# Design review of an antibody Fv against a Percomorphaceae death domain-containing protein

Target sequence: MSTDVPAVPPRPNGDDCRLPDSVLQNVPSDRELSRLASRLGAEWEMVLLDLGVSAEALYRCRSDHSLNTQAAALASLVLWRRSEGRKATLGRLLRSLEAAGVHPSVLEDAVMC

Starting heavy (HC) and light (LC) chains, each numbered sequentially: VH: EVKLLESGPGLVQPSQTLSLTCTVSGFSLTSRKVSWVRQPPGKGLEWIAAIYRYGRTYYNSALKSRLSINRDTSKSQVFLKMNSLQTEDTAIYFCTRISKNGALDYWGPGTMVTVSS VL: DIQMTQSPPSLSASLGDKVTITCQASQDIFKDLAWYQQKPGKAPRQLIRYASTLELGTPSRFSGSGSGRDFSFSISNVASEDIASYYCLQYLIDGTFGAGTKLEIK

Co-folded model of the target and the binder:
Amino acid sequence: MSTDVPAVPPRPNGDDCRLPDSVLQNVPSDRELSRLASRLGAEWEMVLLDLGVSAEALYRCRSDHSLNTQAAALASLVLWRRSEGRKATLGRLLRSLEAAGVHPSVLEDAVMC
Amino acid sequence: EVKLLESGPGLVQPSQTLSLTCTVSGFSLTSRKVSWVRQPPGKGLEWIAAIYRYGRTYYNSALKSRLSINRDTSKSQVFLKMNSLQTEDTAIYFCTRISKNGALDYWGPGTMVTVSS
Amino acid sequence: DIQMTQSPPSLSASLGDKVTITCQASQDIFKDLAWYQQKPGKAPRQLIRYASTLELGTPSRFSGSGSGRDFSFSISNVASEDIASYYCLQYLIDGTFGAGTKLEIK
């Protein structure tokens, strides 16, 4: 297991965009995935691998969208959601984002708290 | 009361680097995001850069190679740097706050930057 | 990149008219669209968020509608203080302004 991913910065006191546990049980919508994909950079592949998307599937998404990182990330997120069904929750997504060193506020902003 | 105030050099020469400062009050830079928007004289609005609550940055793709946005949260200041200025970079530069939903809800009065020989 | 096509580029209206401005997005932006008013020499002011929700202090004669790719902004009972340029902004992905519409009173 790689430990090269930077630690997630601590959250400030009074962060009023924190997602409630009830929301974390929801499957993300198309809008939420679109907003997230636009806010991911190089982390998108590590996030998707941690979510369990196969390297072959990621290769296809990258090949289909070779000059557009956002489109590749979105296609891969949609594939993940389709393959996991009800298990494709915001909470599961948050854990993989944190493992990739993406601050929780990136997902929070995509969900619109 | 939420306020944003831009400051900058006014007149600069082509090929030089622009440095702008936005001083904010009424909110914390760790609770809200800030962006820069410019408007050439007689023309429309152009979004150019943003800095998010925990320091993540986003740039207009056409300008990205020349832009840098930074901040000092302890001084409530956001900084914009633009390299290799050209006359078409002449514009009013606005500092704005990004709402929780992503729209631009508060604006500074703007600062005029003229790029001229 | 999302393009925003705003029309018309200019309008001339009489007091009391209803005017309508449109914006079309190059892709689905759901309802992540805002409308701004900019009076000459001033910073823009947000009038509408989320396609149709009026900001506090926006007169009720202003309205917005639409979702997906097609959006409209209307002013009923146009008044002299409505002389301004109007812009849409998509905020789903970064930000993209429409080209603007200049409203003048005849």

All structures and outcomes here come from computation, and no affinity has been measured.

Variant 1. Mutating HC arginine 53 to lysine and LC phenylalanine 30 to aspartate is predicted to be very harmful. In the parent sequence, HC Arg53 in CDR-H2 forms salt bridges with target Asp15, Glu108 and Asp109, while LC Phe30 in CDR-L1 rests against target Asp30 and Arg31. The variant has no reliable pose. Lysine may bridge fewer carboxylates, and aspartate could repel target Asp30.

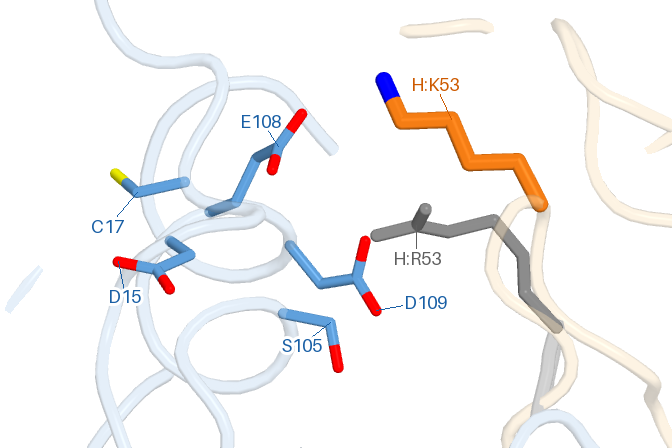
HC arginine 53 (gray) to lysine (orange), with target Asp15, Glu108 and Asp109 (blue). In every panel, a dashed line is a polar contact in that particular model; the discussion ignores those that don't recur across predictions.

Variant 2. With HC arginine 56 to lysine, LC phenylalanine 30 to leucine and LC leucine 92 to phenylalanine, predicted affinity falls sharply. HC Arg56 ordinarily links target Glu43 and the Arg39 backbone, and LC Leu92 in CDR-L3 lies against target Arg35. All three mutations keep their chemical class, so shape may matter, but the model cannot place this variant confidently.

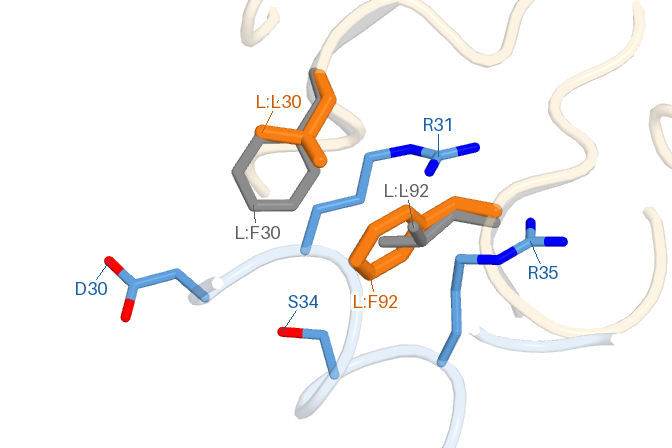
LC leucine 92 to phenylalanine and phenylalanine 30 to leucine, overlaid on the parent pose near target Asp30, Arg31, Ser34 and Arg35.

Variant 3. HC asparagine 101 to glutamate is predicted to be harmless. This CDR-H3 position trades packing on target Met112 for a hydrogen bond from its backbone to target Arg35. The new charge finds no salt bridge, and the parent sequence stays.

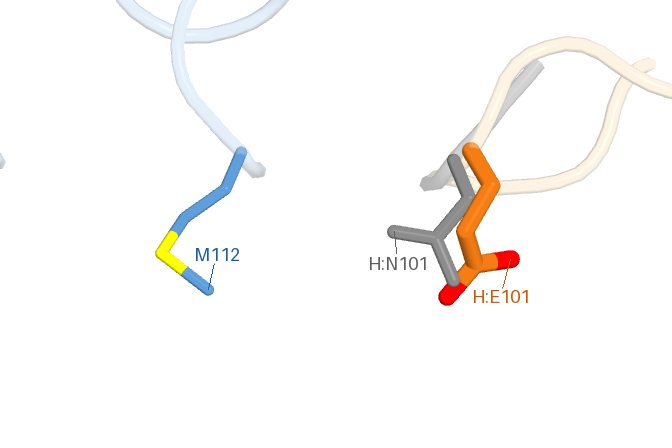
HC asparagine 101 to glutamate beside target Met112.

Variant 4. Combining HC tyrosine 54 to glutamine with LC phenylalanine 30 to arginine gives what is expected to be a much weaker binder. The parent's HC Tyr54 covers target His103 and Ser105. Two aromatic surfaces are removed, and the new arginine could repel target Arg31, though no dependable pose emerges to test this.

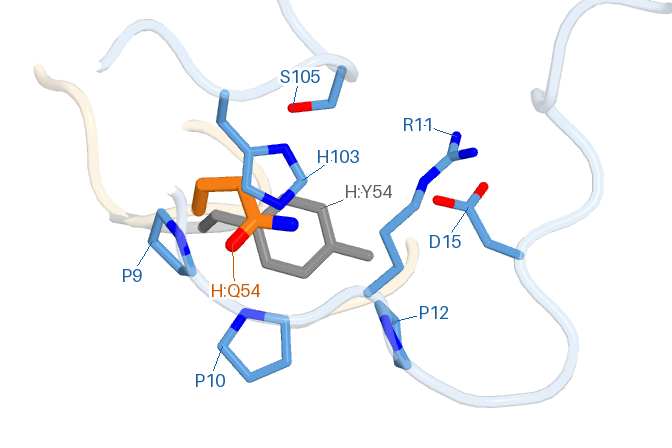
HC tyrosine 54 to glutamine, overlaid on the parent pose near target Asp15, His103 and Ser105.

Variant 5. Predicted affinity drops steeply with HC tyrosine 54 to methionine and LC leucine 92 to isoleucine. Methionine offers target His103 no flat ring, and isoleucine's branch near the backbone may fit poorly against target Arg35. The pose is again uncertain, and either mutation could be responsible.

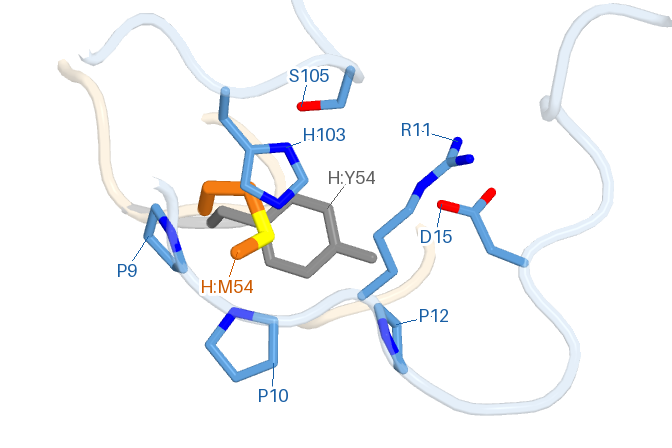
HC tyrosine 54 to methionine, overlaid on the parent pose near target Asp15, His103 and Ser105.

Variant 6. HC arginine 56 to glycine, on its own, is predicted to be very harmful. The salt bridge to target Glu43 and the hydrogen bond to the target Arg39 backbone both vanish. This long, charged side chain appears to be an anchor, though glycine may also loosen CDR-H2.

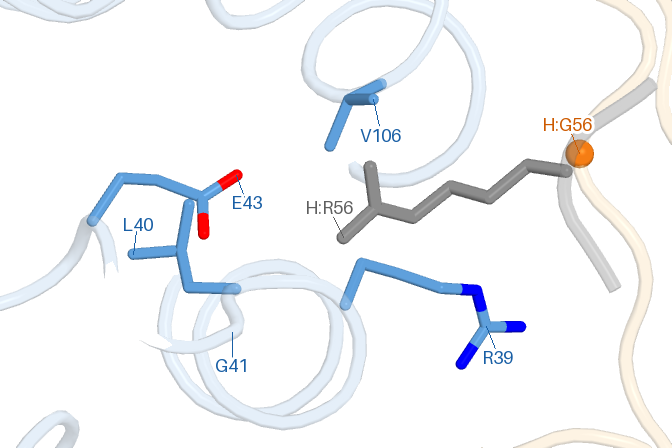
HC arginine 56 to glycine near target Arg39, Gly41 and Glu43.

Variant 7. Predicted affinity rises with HC lysine 100 to arginine, HC asparagine 101 to glutamate and LC isoleucine 93 to threonine. HC Arg100 keeps lysine's packing on target Cys17 and adds a hydrogen bond to the target Asp15 backbone. HC Glu101 bonds to target Arg35 as in variant 3, and LC Thr93 retains isoleucine's contact with target Ser38. Arginine's extra hydrogen-bond donors are a plausible explanation, but that mutation is not isolated. This variant becomes the parent sequence.

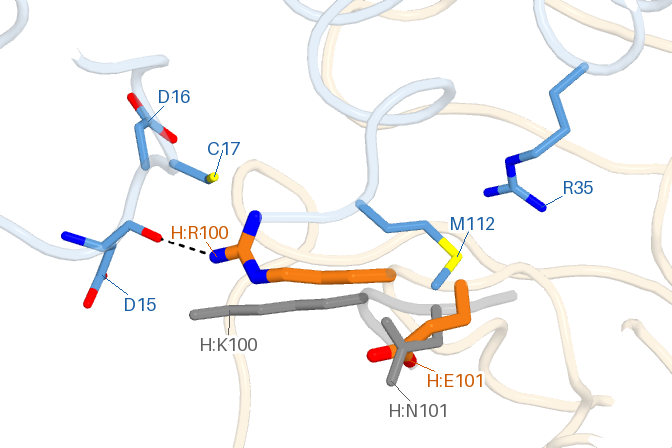
HC lysine 100 to arginine and asparagine 101 to glutamate, with target Asp15, Cys17, Arg35 and Met112.

Variant 8. Together, HC isoleucine 98 to glutamine and LC tyrosine 91 to threonine are predicted to be helpful. HC position 98 has no lasting target contact in either form. LC Tyr91 only grazes target Arg35 and Arg39, whereas Thr91 hydrogen-bonds to Arg35 through its backbone. Nearby, HC Tyr52 settles against target Arg39 and HC Arg100 against target Asp109, suggesting an indirect adjustment of the loops. Both mutations carry forward.

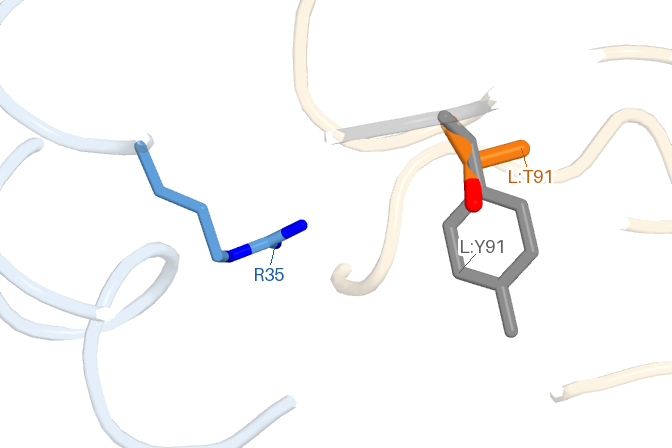
LC tyrosine 91 to threonine beside target Arg35.

Variant 9. HC tyrosine 58 to aspartate is expected to make a far weaker binder. The tyrosine packs against target Arg39 and hydrogen-bonds to its backbone; aspartate does neither. The pose shifts, breaking the salt bridges from HC Arg32 to target Asp15 and HC Lys33 to target Asp109. An opposite charge apparently cannot replace the ring's reach and surface.

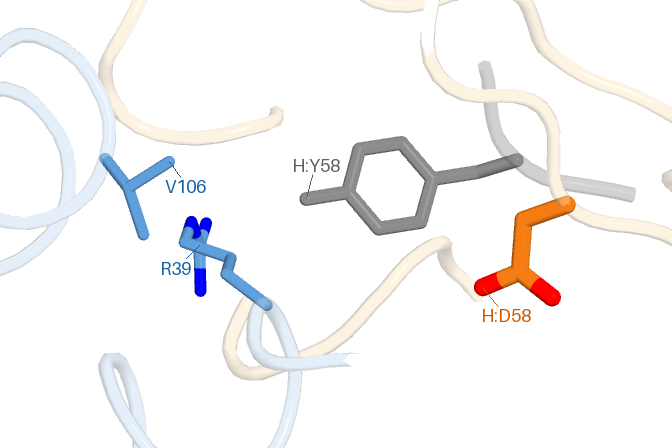
HC tyrosine 58 to aspartate near target Arg39 and Val106.

Variant 10. LC phenylalanine 30 to tyrosine with LC threonine 93 to arginine lowers predicted affinity. LC Tyr30 preserves the packing on target Asp30 and Arg31. LC Arg93 still touches target Ser38 but loses threonine's backbone hydrogen bond to target Arg39, and LC Asp32 loses its salt bridge to target Arg35. Added positive charge may suit this arginine-rich helix poorly.

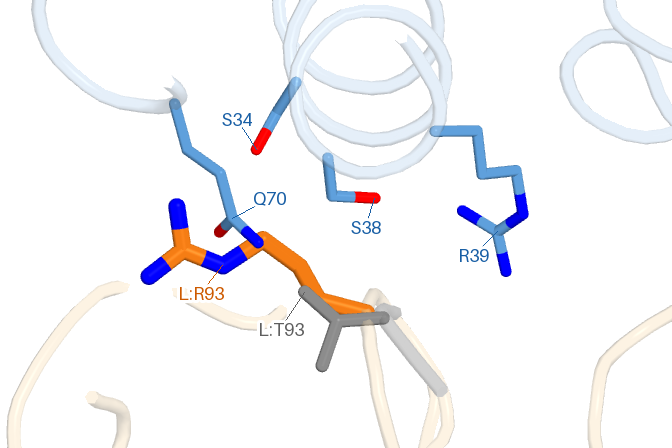
LC threonine 93 to arginine near target Ser34, Ser38, Arg39 and Gln70.

Variant 11. The pairing of HC arginine 53 to lysine and HC glutamate 101 to leucine is predicted to be very harmful. HC Lys53 pairs with target Asp16 instead of Asp109. HC Leu101 packs on target Met112, giving up contacts with target Arg35 and Cys113. Variant 1 also carries this lysine, which casts suspicion on it without isolating it.

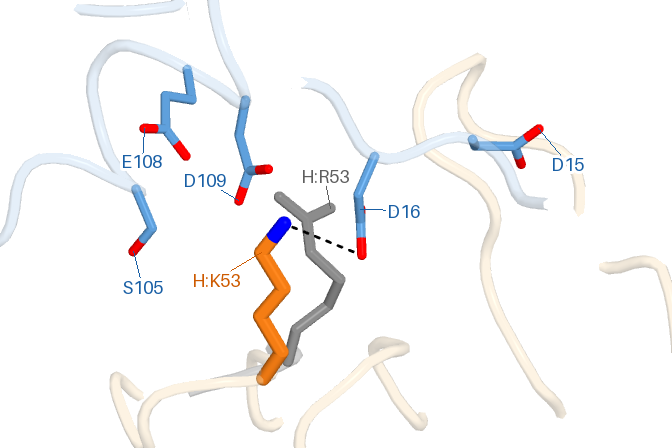
HC arginine 53 to lysine, with target Asp15, Asp16, Glu108 and Asp109.

Variant 12. Predicted affinity holds steady with HC glutamate 101 to asparagine, HC aspartate 105 to glutamate and LC threonine 91 to tyrosine. HC Asn101 keeps the contact with target Cys113 but drops the bond to target Arg35, and HC position 105 remains without a stable contact. LC Tyr91 makes the same backbone bond to target Arg35 as threonine, so threonine alone may not explain variant 8. The parent sequence is retained.

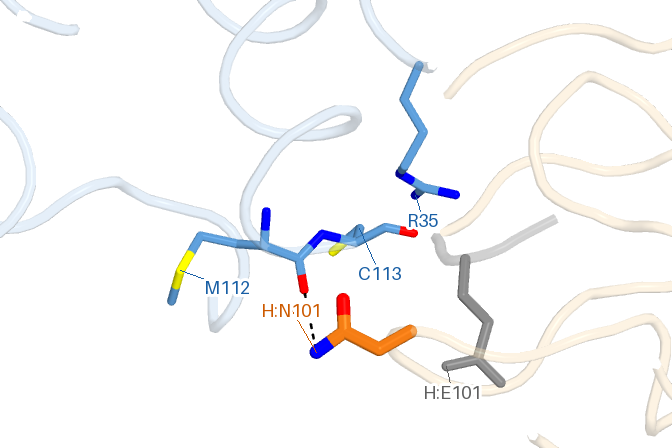
HC glutamate 101 to asparagine near target Arg35, Met112 and Cys113.

Variant 13. HC arginine 32 to lysine, HC arginine 53 to glutamine and LC leucine 92 to phenylalanine together bring a large fall in predicted affinity. HC Lys32 touches target Asp15 without arginine's salt bridge, and neutral HC Gln53 only brushes target Asp109, its former charge partner. LC Phe92 preserves leucine's contacts. Lost charge pairing on the target's acidic patch is a likely cause.

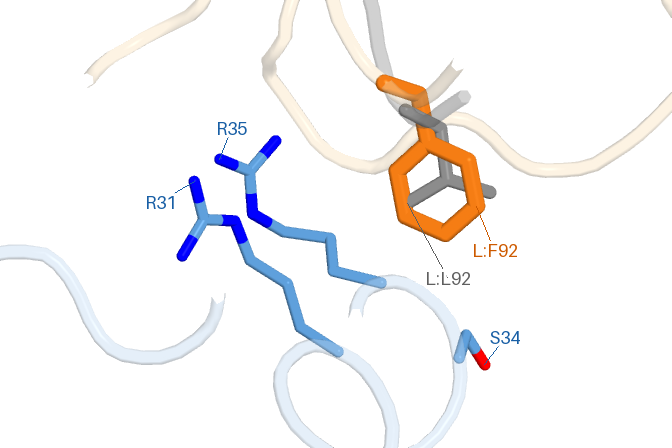
LC leucine 92 to phenylalanine, with target Arg31, Ser34 and Arg35.

Variant 14. Alone, HC arginine 32 to lysine is predicted to be helpful. This CDR-H1 lysine keeps both the packing and the salt bridge with target Asp15, while HC Ser31 gains a backbone-to-backbone hydrogen bond to that residue and HC Arg53 packs against it. The slimmer side chain may let the target loop settle closer. The loss in variant 13 therefore probably involves its other mutations. This is the new parent sequence.

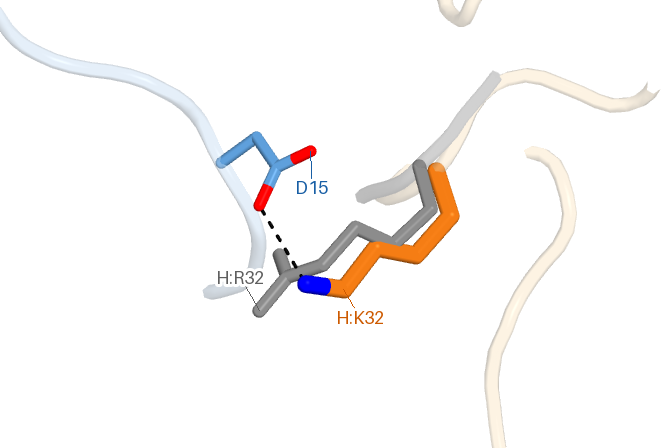
HC arginine 32 to lysine beside target Asp15.

Variant 15. A weaker binder is expected from HC lysine 33 to arginine with HC tyrosine 52 to alanine. HC Arg33 loses lysine's salt bridge to target Asp109 and sits near the like charge of target Arg39. HC Ala52 is too short to keep tyrosine's packing and hydrogen bond with Arg39. Several contacts with target Asp15 also disappear.

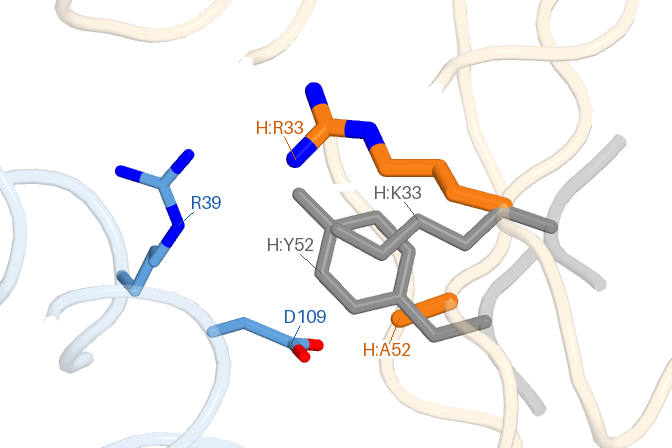
HC lysine 33 to arginine and tyrosine 52 to alanine, with target Arg39 and Asp109.

Variant 16. Predicted affinity falls a long way with HC glutamate 101 to proline and LC threonine 93 to serine. HC Pro101 touches target Cys113 but lacks the backbone bond to target Arg35, and LC Ser93 scarcely reaches target Ser38. The pose moves, pulling HC Ser31 and Lys32 off target Asp15. Proline may distort CDR-H3, and threonine's lost methyl may also matter.

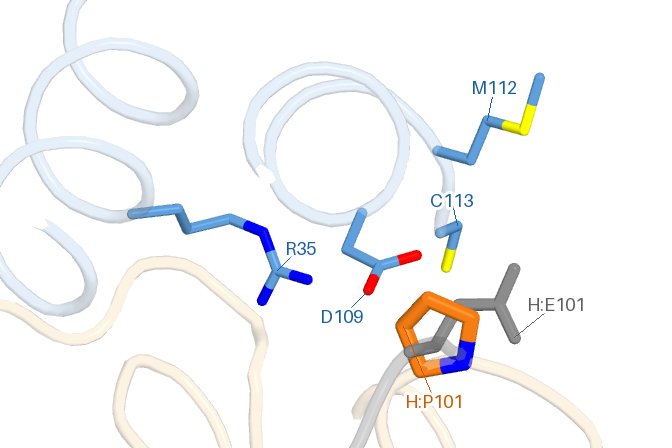
HC glutamate 101 to proline near target Arg35, Asp109, Met112 and Cys113.

Variant 14 is the best design overall, with a confidently modelled interface and much stronger predicted binding than the start. It carries HC Lys32, Gln98, Arg100 and Glu101, and LC Thr91 and Thr93.

Final sequence: VH: EVKLLESGPGLVQPSQTLSLTCTVSGFSLTSKKVSWVRQPPGKGLEWIAAIYRYGRTYYNSALKSRLSINRDTSKSQVFLKMNSLQTEDTAIYFCTRQSREGALDYWGPGTMVTVSS VL: DIQMTQSPPSLSASLGDKVTITCQASQDIFKDLAWYQQKPGKAPRQLIRYASTLELGTPSRFSGSGSGRDFSFSISNVASEDIASYYCLQTLTDGTFGAGTKLEIK

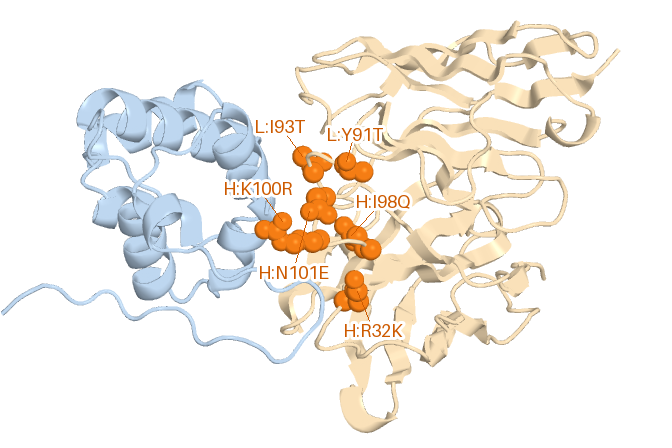
The final complex, with the target pale blue, the binder pale orange and side chains that differ from the start as orange spheres.

The predictions favor a binder that matches two oppositely charged regions. Target Asp15, Asp16 and Asp109 call for positive side chains, with lysine at HC 32 and 33 and arginine at HC 53 and 100. HC Arg56 serves target Glu43. On the basic helix, target Arg39 is best met by HC Tyr52 and Tyr58 alongside LC Asp94, and target Arg31 and Arg35 by LC Asp32, with packing from LC Phe30 and Leu92. HC Tyr54 covers target His103 and Ser105, and LC Thr93 fits against target Ser38. HC 101 accepts asparagine or glutamate, and LC 91 appears to accept tyrosine or threonine.

The clearest mutations to avoid, each predicted to be harmful alone, are glycine at HC 56 and aspartate at HC 58. Evidence from combined mutations also argues against replacing HC Arg53, removing the other interface rings, adding positive charge beside the target's arginines and placing proline at HC 101. Lysine and arginine should be judged position by position, since the predictions do not treat them as interchangeable.